# Antibody replacements against a DUF3253 protein

The target was a bacterial DUF3253 domain-containing protein: MKPSRRQIERTLLALAAERGSDKTFCPSEAARRLAPHAWRECMPQIRGAAIRLVAAGKLRCAQRGREVDPTDARGPLRFSIPLP

The starting antibody Fv, numbered sequentially along each chain: VH: EVQLQESGPSLVKPSQTLSLTCSVTGDSVDMNILSWIRKFPGNKLEYMGYIHINGNTYYHPSLKSRISITRDTSKNQYYLQLNSVTTEDTATYYCASLLGYVWGAGTTVTVSS VL: DIVLTQSPATLSVTPGDSVSLSCRASQSISNRLHWYQQKSHESPRLLIKYASTLQSGIPSRFSGSGSGTDFTLSINSVETEDFGMYFCQQAKKLPLTFGGGTKLEIK

Co-folded model of the target and the binder:
């Protein structure tokens, strides 16, 4: 049961909207919603979609509380809506 | 890649309602956070508001009593409605992605009797 | 509302000069500051996002710096296509606001 790119993107954006601009979420939260029993297997697709959404201006990416370009960053990433 | 194009009247009389359409291509309107921005004579820019993916809206407080932003997913369009216009609403109106990553071409609206 | 003050209002330069444009915020906006270019008869174009991140497709002669309240857009070796209006915009607090712009014109 493999989630579509659209389902992944919609889930990431829904999480961002639920948390608001002052809170972040980890991509594993989206993975657990979409594929609770196989979420680790979905992580590369989820991260790829999140990076594309940052490039499109639909998400903001941070690492250790600092905004980063997710294509240049290594280690855990946090995402949020790019609005106040 | 998302593309945006405004359409609507170029002339509106005072006290009337300004209605503009933004046609969206390259992606679904409900997969984007989409805004209206206007540029007044004299180069002042104003962020008027946006419509979120879930359909919720934000409006600039100075416009909140007169503005409506809506969308139609079957036509892949979103709309600006500005009620009770005055000559101070004369501007070039842009549809744009949330933070202006993509802008439409803009449409100039003159409010004049 | 967060007020963004851009200076100078007009900057007259010769192609090849290097220039800096200032944007100052009335309160801290961290790095939530974006720069746009608008040439005559064109729509605005995003140049720099989050104070210093160059948007894809923008020439490397453009750069941005600053955090908090003081921000700078720099153009190294201005080219003839760079003339036009430059706007800063903050995305820290609603309502989202723009600066008044700097006109970059040929001397």
């Amino acid at each position: 049961m493999k989630p579509s790119r659209r389902q992944i993107e919609r889930t990431l954006l829904a999480l961002a909207a639920e948390r608001g601009s002052d809170k972040t979420f980890c991509p594993s939260e989206a993975a657990r919603r979409l594929a609770p029993h196989a979420w680790r297997e979905c992580m590369p697709q989820i991260r790829g979609a999140a990076i594309r959404l940052v490039a499109a201006g639909k998400l903001r990416c941070a690492q250790r509380g600092r905004e980063v370009d997710p294509t240049d960053a290594r280690g855990p990433l946090r995402f949020s809506i790019p609005l106040p | 890649e998302v593309q945006l194009q405004e359409s609507g009247p170029s002339l509106v009389k005072p006290s009337q309602t300004l209605s503009l359409t933004c046609s969206v291509t390259g992606d679904s309107v409900d997969m984007n956070i989409l805004s209206w921005i206007r540029k007044f004579p004299g180069n002042k820019l104003e962020y008027m508001g946006y419509i979120h993916i879930n359909g919720n809206t934000y409006y600039h407080p100075s416009l909140k009593s007169r503005i409506s932003i809506t969308r139609d997913t079957s036509k892949n369009q979103y709309y600006l409605q500005l009620n009770s216009v005055t000559t101070e609403d004369t501007a070039t109106y842009y549809c744009a992605s949330l933070l202006g990553y993509v802008w439409g071409a803009g449409t100039t609206v003159t409010v004049s009797s | 509302d967060i007020v963004l003050t851009q200076s100078p209002a007009t900057l007259s330069v010769t192609p090849g000069d290097s220039v800096s444009l200032s944007c100052r915020a009335s309160q801290s906006i961290s790095n939530r500051l974006h720069w746009y270019q608008q040439k005559s008869h064109e729509s605005p174009r995003l140049l720099i996002k989050y104070a210093s991140t160059l948007q894809s497709g923008i020439p490397s002669r453009f750069s941005g710096s600053g955090s908090g309240t003081d921000f700078t857009l720099s153009i190294n070796s201005v080219e003839t296509e760079d003339f036009g209006m430059y706007f800063c915009q903050q995305a820290k607090k609603l309502p989202l606001t723009f600066g008044g712009g700097t006109k970059l014109e040929i001397k």

All structures and outcomes here were computed, and none was measured experimentally.

## Candidate 1

Three replacements came together in the heavy (H:) and light (L:) chains: H:tyrosine 50 to glutamine, H:leucine 99 to phenylalanine and L:tyrosine 50 to leucine. Predicted affinity fell relative to the starting design, which remained the reference. H:Tyr50 had rested on target Leu83 and L:Tyr50 on target Arg60 and Glu67, while H:Leu99 only grazed target Pro82. The candidate could not be placed reliably, so its new contacts were unknown.

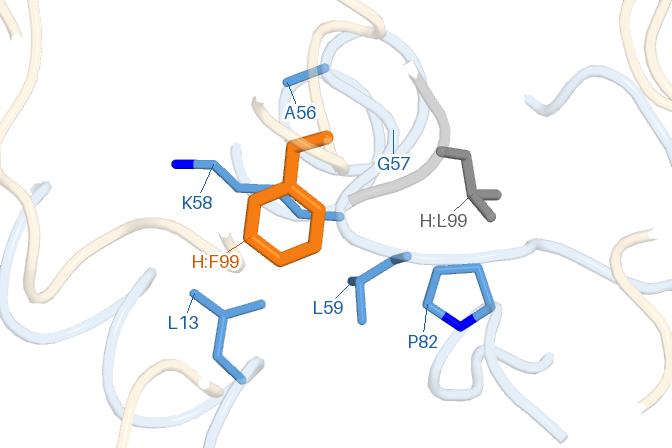
H:leucine 99 (old, gray) to phenylalanine (new, orange), overlaid on the reference pose near target Leu13, Lys58 and Pro82 (blue). Each close-up shows one of several predicted models, with close polar atoms joined by dashes; only those that persist from model to model count as bonds in the text.

## Candidate 2

With H:serine 28 to tyrosine, H:tyrosine 50 to methionine, H:tyrosine 101 to threonine and L:tyrosine 50 to arginine, the modelled interaction got weaker. H:Tyr28 gained packing against target Arg6, but the other new side chains found no lasting partner. The tyrosines they replaced had covered target Leu83, Ala56, Gly57, Arg60 and Glu67, and losing that coverage probably outweighed the gain.

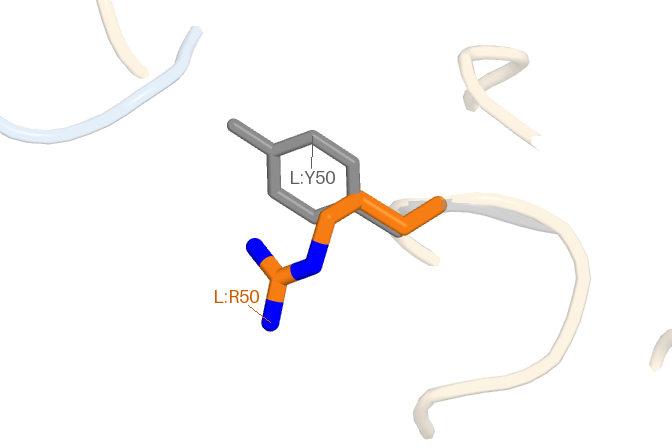
L:tyrosine 50 to arginine, with the reference overlaid on the new pose.

## Candidate 3

Combining H:aspartate 30 to tyrosine, H:tyrosine 50 to phenylalanine and H:histidine 52 to isoleucine was computed to be unfavorable. The antibody shifted: H:50 moved from target Leu83 to Pro84, and H:52 from target Ala17 and Ile81 to Gly20. H:Tyr30 only skimmed target Arg10, while H:Asp27 lost its salt bridge to target Lys58.

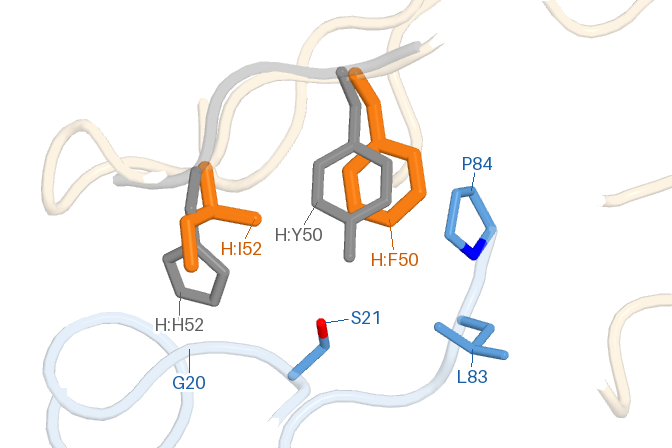
H:histidine 52 to isoleucine and H:tyrosine 50 to phenylalanine, overlaid in the new pose near target Gly20, Leu83 and Pro84.

## Candidate 4

On its own, H:aspartate 30 to tyrosine made predicted affinity fall sharply. The aspartate had only brushed target Arg10, and no reliable pose emerged for the tyrosine, so direct contacts did not explain the loss. A small acid may suit these basic surroundings better than a bulky ring.

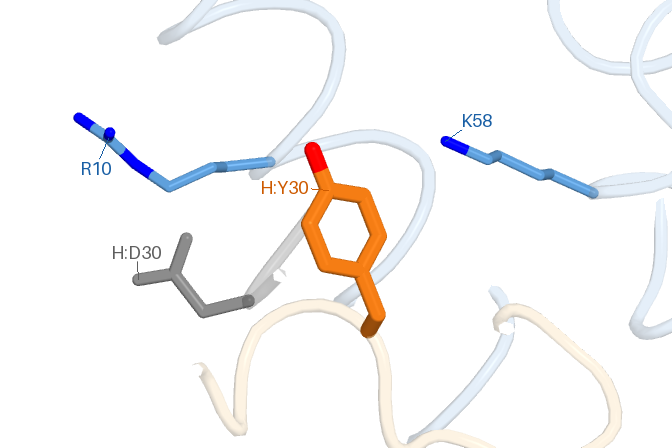
H:aspartate 30 to tyrosine, beside target Arg10 and Lys58.

## Candidate 5

Changing L:lysine 92 to tyrosine left predicted affinity about the same, and the lysine stayed. Both side chains sat at the rim of the interface, scarcely reaching target Pro84.

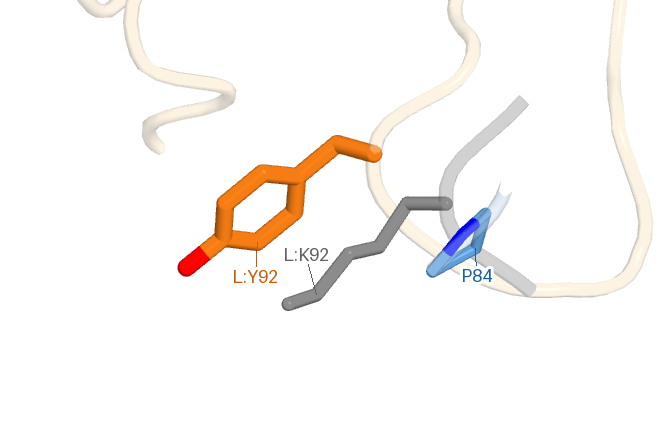
L:lysine 92 to tyrosine, near target Pro84.

## Candidate 6

The replacement of H:aspartate 27 to histidine weakened the modelled interaction. This CDR-H1 carboxylate had formed salt bridges with target Arg6 and Lys58, and the largely neutral histidine held neither. The pose shifted, and H:Met31 lost its backbone hydrogen bond to target Lys58, suggesting that the acid helped anchor the whole loop.

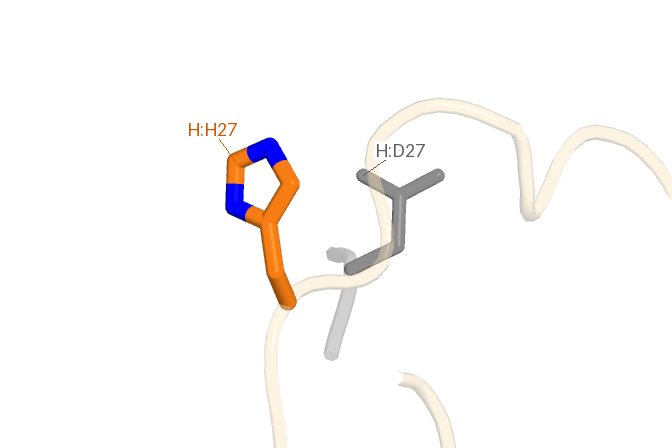
H:aspartate 27 to histidine, with the reference overlaid on the new pose.

## Candidate 7

Taking L:lysine 92 to arginine was computed to be roughly neutral and was not adopted. The positive charge remained, as did the glancing contact with target Pro84.

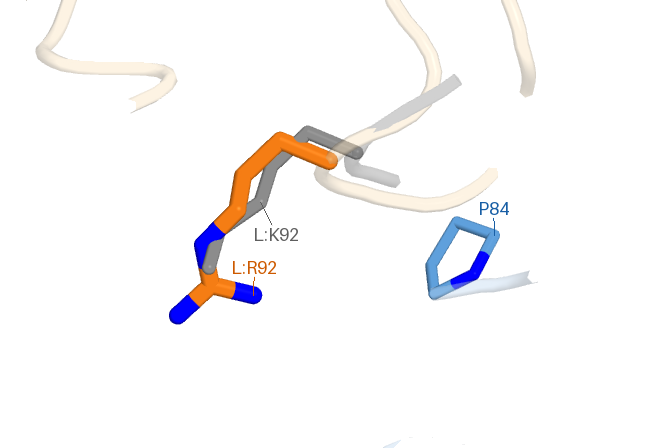
L:lysine 92 to arginine, near target Pro84.

## Candidate 8

With H:leucine 98 to asparagine, predicted affinity rose sharply, and this became the reference. The CDR-H3 leucine had lain against target Pro82 and Leu83. Asparagine instead hydrogen-bonded to the backbone of target Ala56 and packed against Gly57. Meanwhile, H:Ile33 took up target Pro82 and Leu83, and H:Leu99 joined it on Leu83. The small amide thus seemed to satisfy an exposed backbone group while its neighbors took over the nonpolar packing.

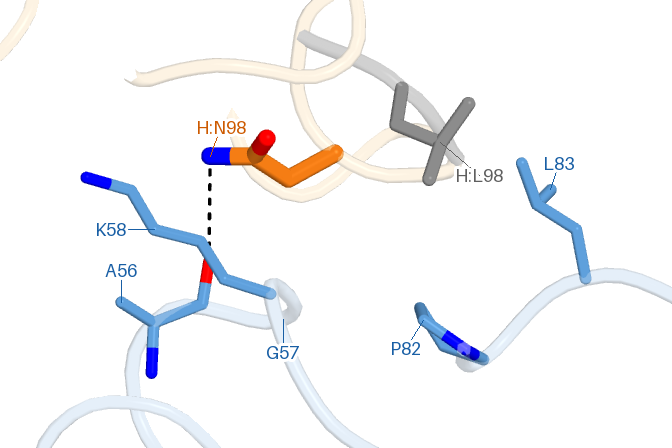
H:leucine 98 to asparagine, among target Ala56, Gly57, Pro82 and Leu83.

## Candidate 9

Together, L:isoleucine 29 to valine, L:asparagine 31 to aspartate and L:leucine 54 to arginine strengthened the modelled interaction, and all were carried forward. Where L:Asn31 had hardly reached target Glu67, the aspartate hydrogen-bonded to its backbone and formed a salt bridge with target Arg60. The other two positions had no persistent contact before or after. Charge pairing was a plausible cause, though it was never tested alone.

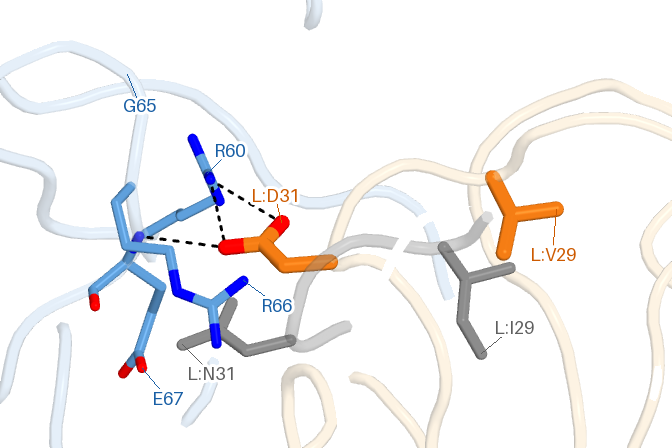
L:asparagine 31 to aspartate and L:isoleucine 29 to valine, with target Arg60 and Glu67.

## Candidate 10

By itself, L:tyrosine 50 to leucine lowered predicted affinity. Leucine kept the packing against target Glu67 but lost Arg60, and the hydrogen bonds from L:Asp31 and L:Thr53 to Glu67 disappeared. A broad ring probably spanned these long target side chains better than a branched aliphatic group could.

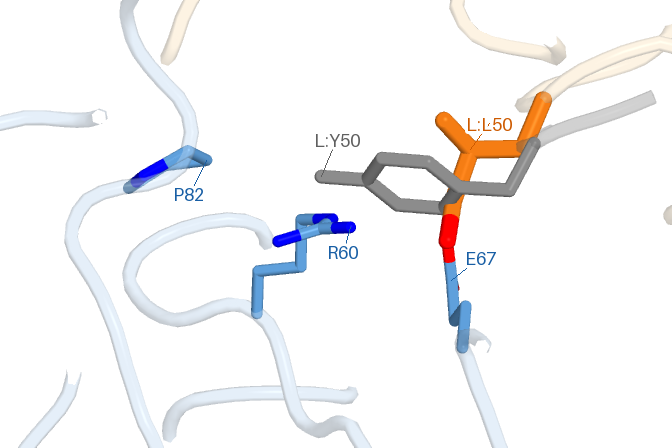
L:tyrosine 50 to leucine, with target Arg60, Glu67 and Pro82.

## Candidate 11

Enlarging L:alanine 91 to leucine was computed to be favorable, giving a new reference. Alanine had sat against target Leu83, whereas leucine merely grazed Pro84. H:His52 gained contact with target Leu83, hinting at an indirect rearrangement, but the leucine's own contacts did not account for the gain.

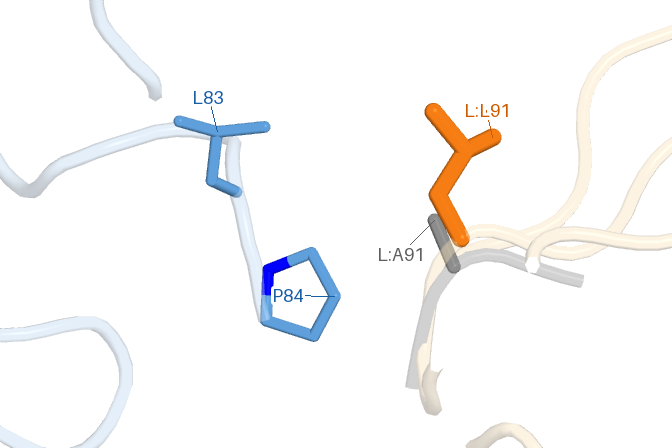
L:alanine 91 to leucine, beside target Leu83 and Pro84.

## Candidate 12

After L:lysine 92 to glutamine, the modelled interaction was essentially unchanged, and the reference stood. Glutamine was just as marginal to target Pro84, so the charge here appeared to matter little.

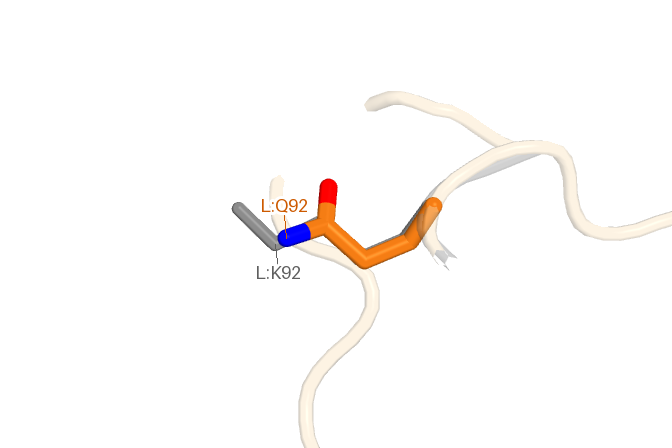
A close view of L:lysine 92 to glutamine.

## Candidate 13

This candidate combined H:histidine 52 to aspartate, L:aspartate 31 to serine, L:arginine 32 to lysine and L:threonine 53 to isoleucine. Predicted affinity rose, and all four entered the reference.

L:Ile53 traded the threonine's hydrogen bond to target Glu67 for packing against Val68 and Asp69, and H:Met31 gained contact with target Glu9 and Leu13. Against that, L:Ser31 gave up the salt bridge to target Arg60, and H:Asp52 lost the histidine's packing against target Ile81 and Leu83. L:Lys32 dropped a hydrogen bond to the target Ser21 backbone and stayed near the like-charged Arg60. The added packing may have outweighed these losses, but no single replacement could be credited.

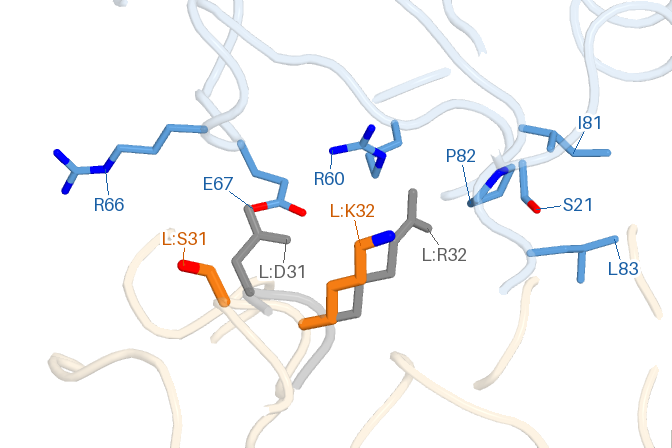
L:arginine 32 to lysine and L:aspartate 31 to serine, near target Ser21, Arg60 and Glu67.

## Candidate 14

In this newer background, H:aspartate 30 to tyrosine made the modelled interaction much weaker. Whereas the aspartate had only skirted target Arg10, the tyrosine packed against target Glu9 and Lys58 and formed hydrogen bonds with both. However, H:Asp27 lost its salt bridge to target Lys58, and H:Met31 came away from target Arg6 and Glu9. The ring apparently gained contacts at the expense of more valuable ones.

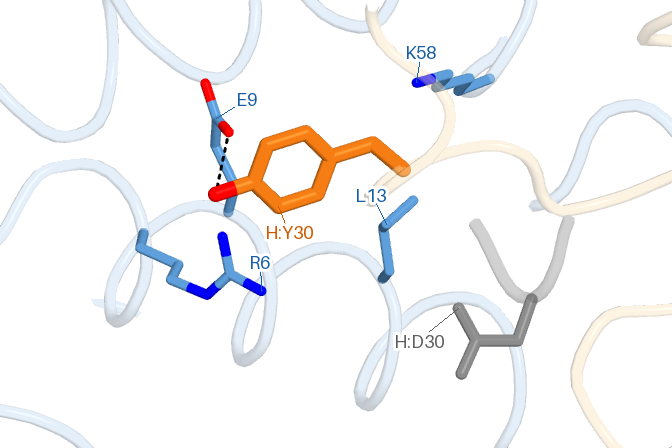
H:aspartate 30 to tyrosine, overlaid in the new pose with target Arg6, Glu9 and Lys58.

## Candidate 15

The set of H:methionine 31 to glutamate, H:asparagine 32 to glutamate, H:asparagine 98 to tyrosine and L:tyrosine 50 to histidine was computed to be strongly unfavorable. It yielded no trustworthy pose. H:Asn32 had been peripheral, but H:Met31 had lain along the target helix from Arg6 to Leu13, H:Asn98 had bonded to target Ala56, and L:Tyr50 had covered target Arg60 and Glu67. Disturbing these patches together probably cost too much.

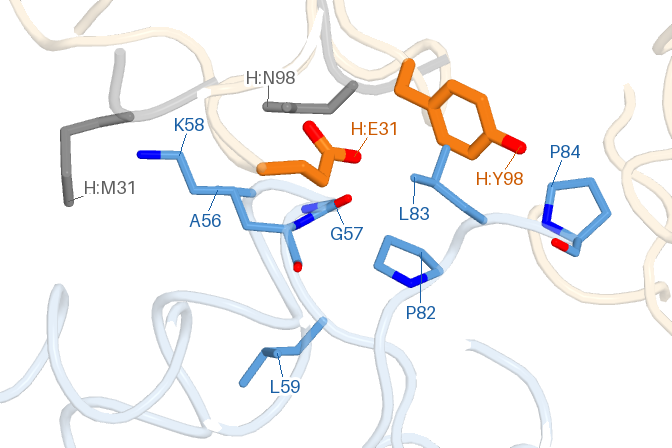
H:methionine 31 to glutamate and H:asparagine 98 to tyrosine, overlaid on the reference pose near target Ala56, Lys58 and Pro82.

## Candidate 16

Switching L:leucine 94 to isoleucine hardly moved predicted affinity, so leucine was retained. Either isomer offered a nonpolar surface to the ring of target Pro84.

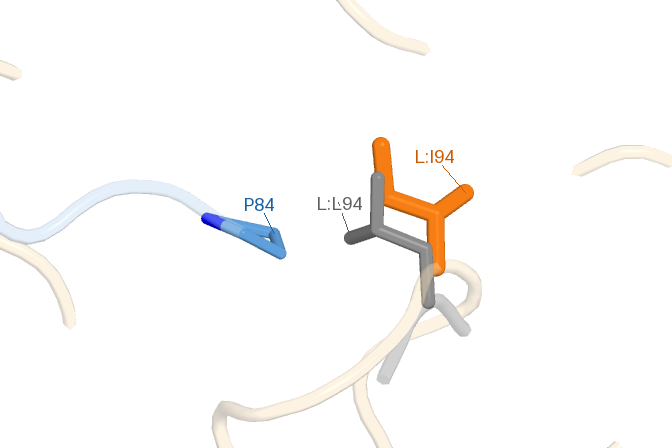
L:leucine 94 to isoleucine, beside target Pro84.

## Candidate 17

Reverting L:lysine 32 to arginine made little difference to the modelled interaction, and lysine was kept. Arginine added packing against target Arg60 and a hydrogen bond to the target Pro82 backbone. The like-charge approach to Arg60 persisted, however, and H:Met31 lost contact with target Glu9, perhaps offsetting the gains.

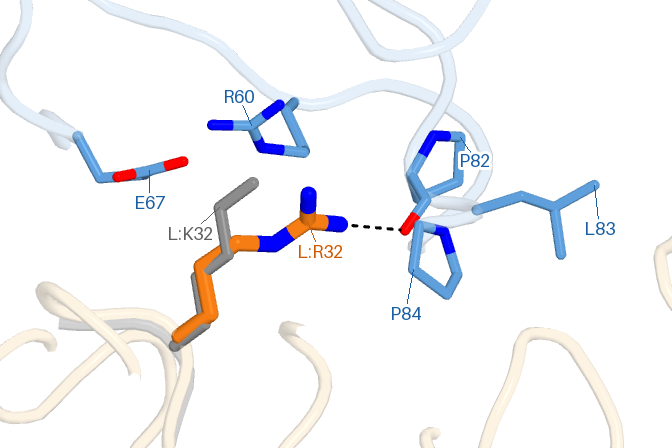
L:lysine 32 to arginine, with target Arg60, Glu67 and Pro82.

## The final design and what the predictions favored

Candidate 13 was the best overall, with predicted affinity far above the start. It carried H:Asp52, H:Asn98, L:Val29, L:Ser31, L:Lys32, L:Ile53, L:Arg54 and L:Leu91, and its interface was modelled with confidence.

Its sequence: VH: EVQLQESGPSLVKPSQTLSLTCSVTGDSVDMNILSWIRKFPGNKLEYMGYIDINGNTYYHPSLKSRISITRDTSKNQYYLQLNSVTTEDTATYYCASNLGYVWGAGTTVTVSS VL: DIVLTQSPATLSVTPGDSVSLSCRASQSVSSKLHWYQQKSHESPRLLIKYASIRQSGIPSRFSGSGSGTDFTLSINSVETEDFGMYFCQQLKKLPLTFGGGTKLEIK

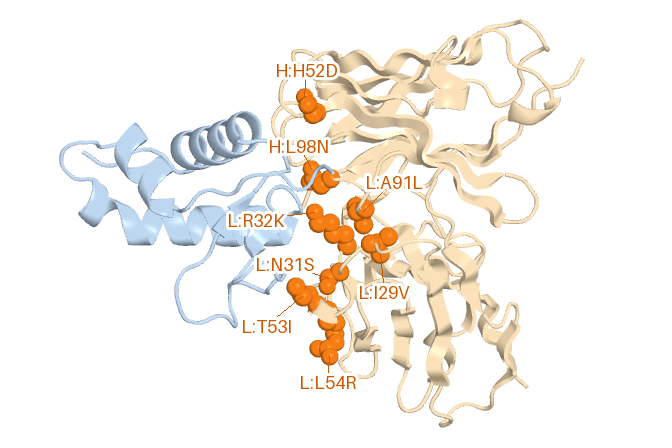
The final complex, with the target pale blue, the antibody pale orange and side chains that differ from the start as orange spheres.

The predictions favored an acid at H:27 facing target Arg6 and Lys58, with H:Met31 and H:Ile53 supplying nonpolar contact along the helix bearing target Leu13. The clearest single gain came from a small amide at H:98 bonding to the target Ala56 backbone, alongside H:Tyr101.

Target Pro82, Leu83 and Pro84 were covered by the hydrophobic surfaces of H:Ile33, H:Tyr50, H:Leu99, L:Leu94 and L:Leu96, and leucine was preferred to alanine at nearby L:91. Tyrosine suited L:50, across target Arg60 and Glu67. L:Ile53 extended that packing to target Val68, although it was tested only in combination. L:92 tolerated every replacement tried.

The predictions argued against tyrosine at H:30, against removing the charge at H:27, and against trading the interface tyrosines for nonaromatic side chains, most clearly at L:50.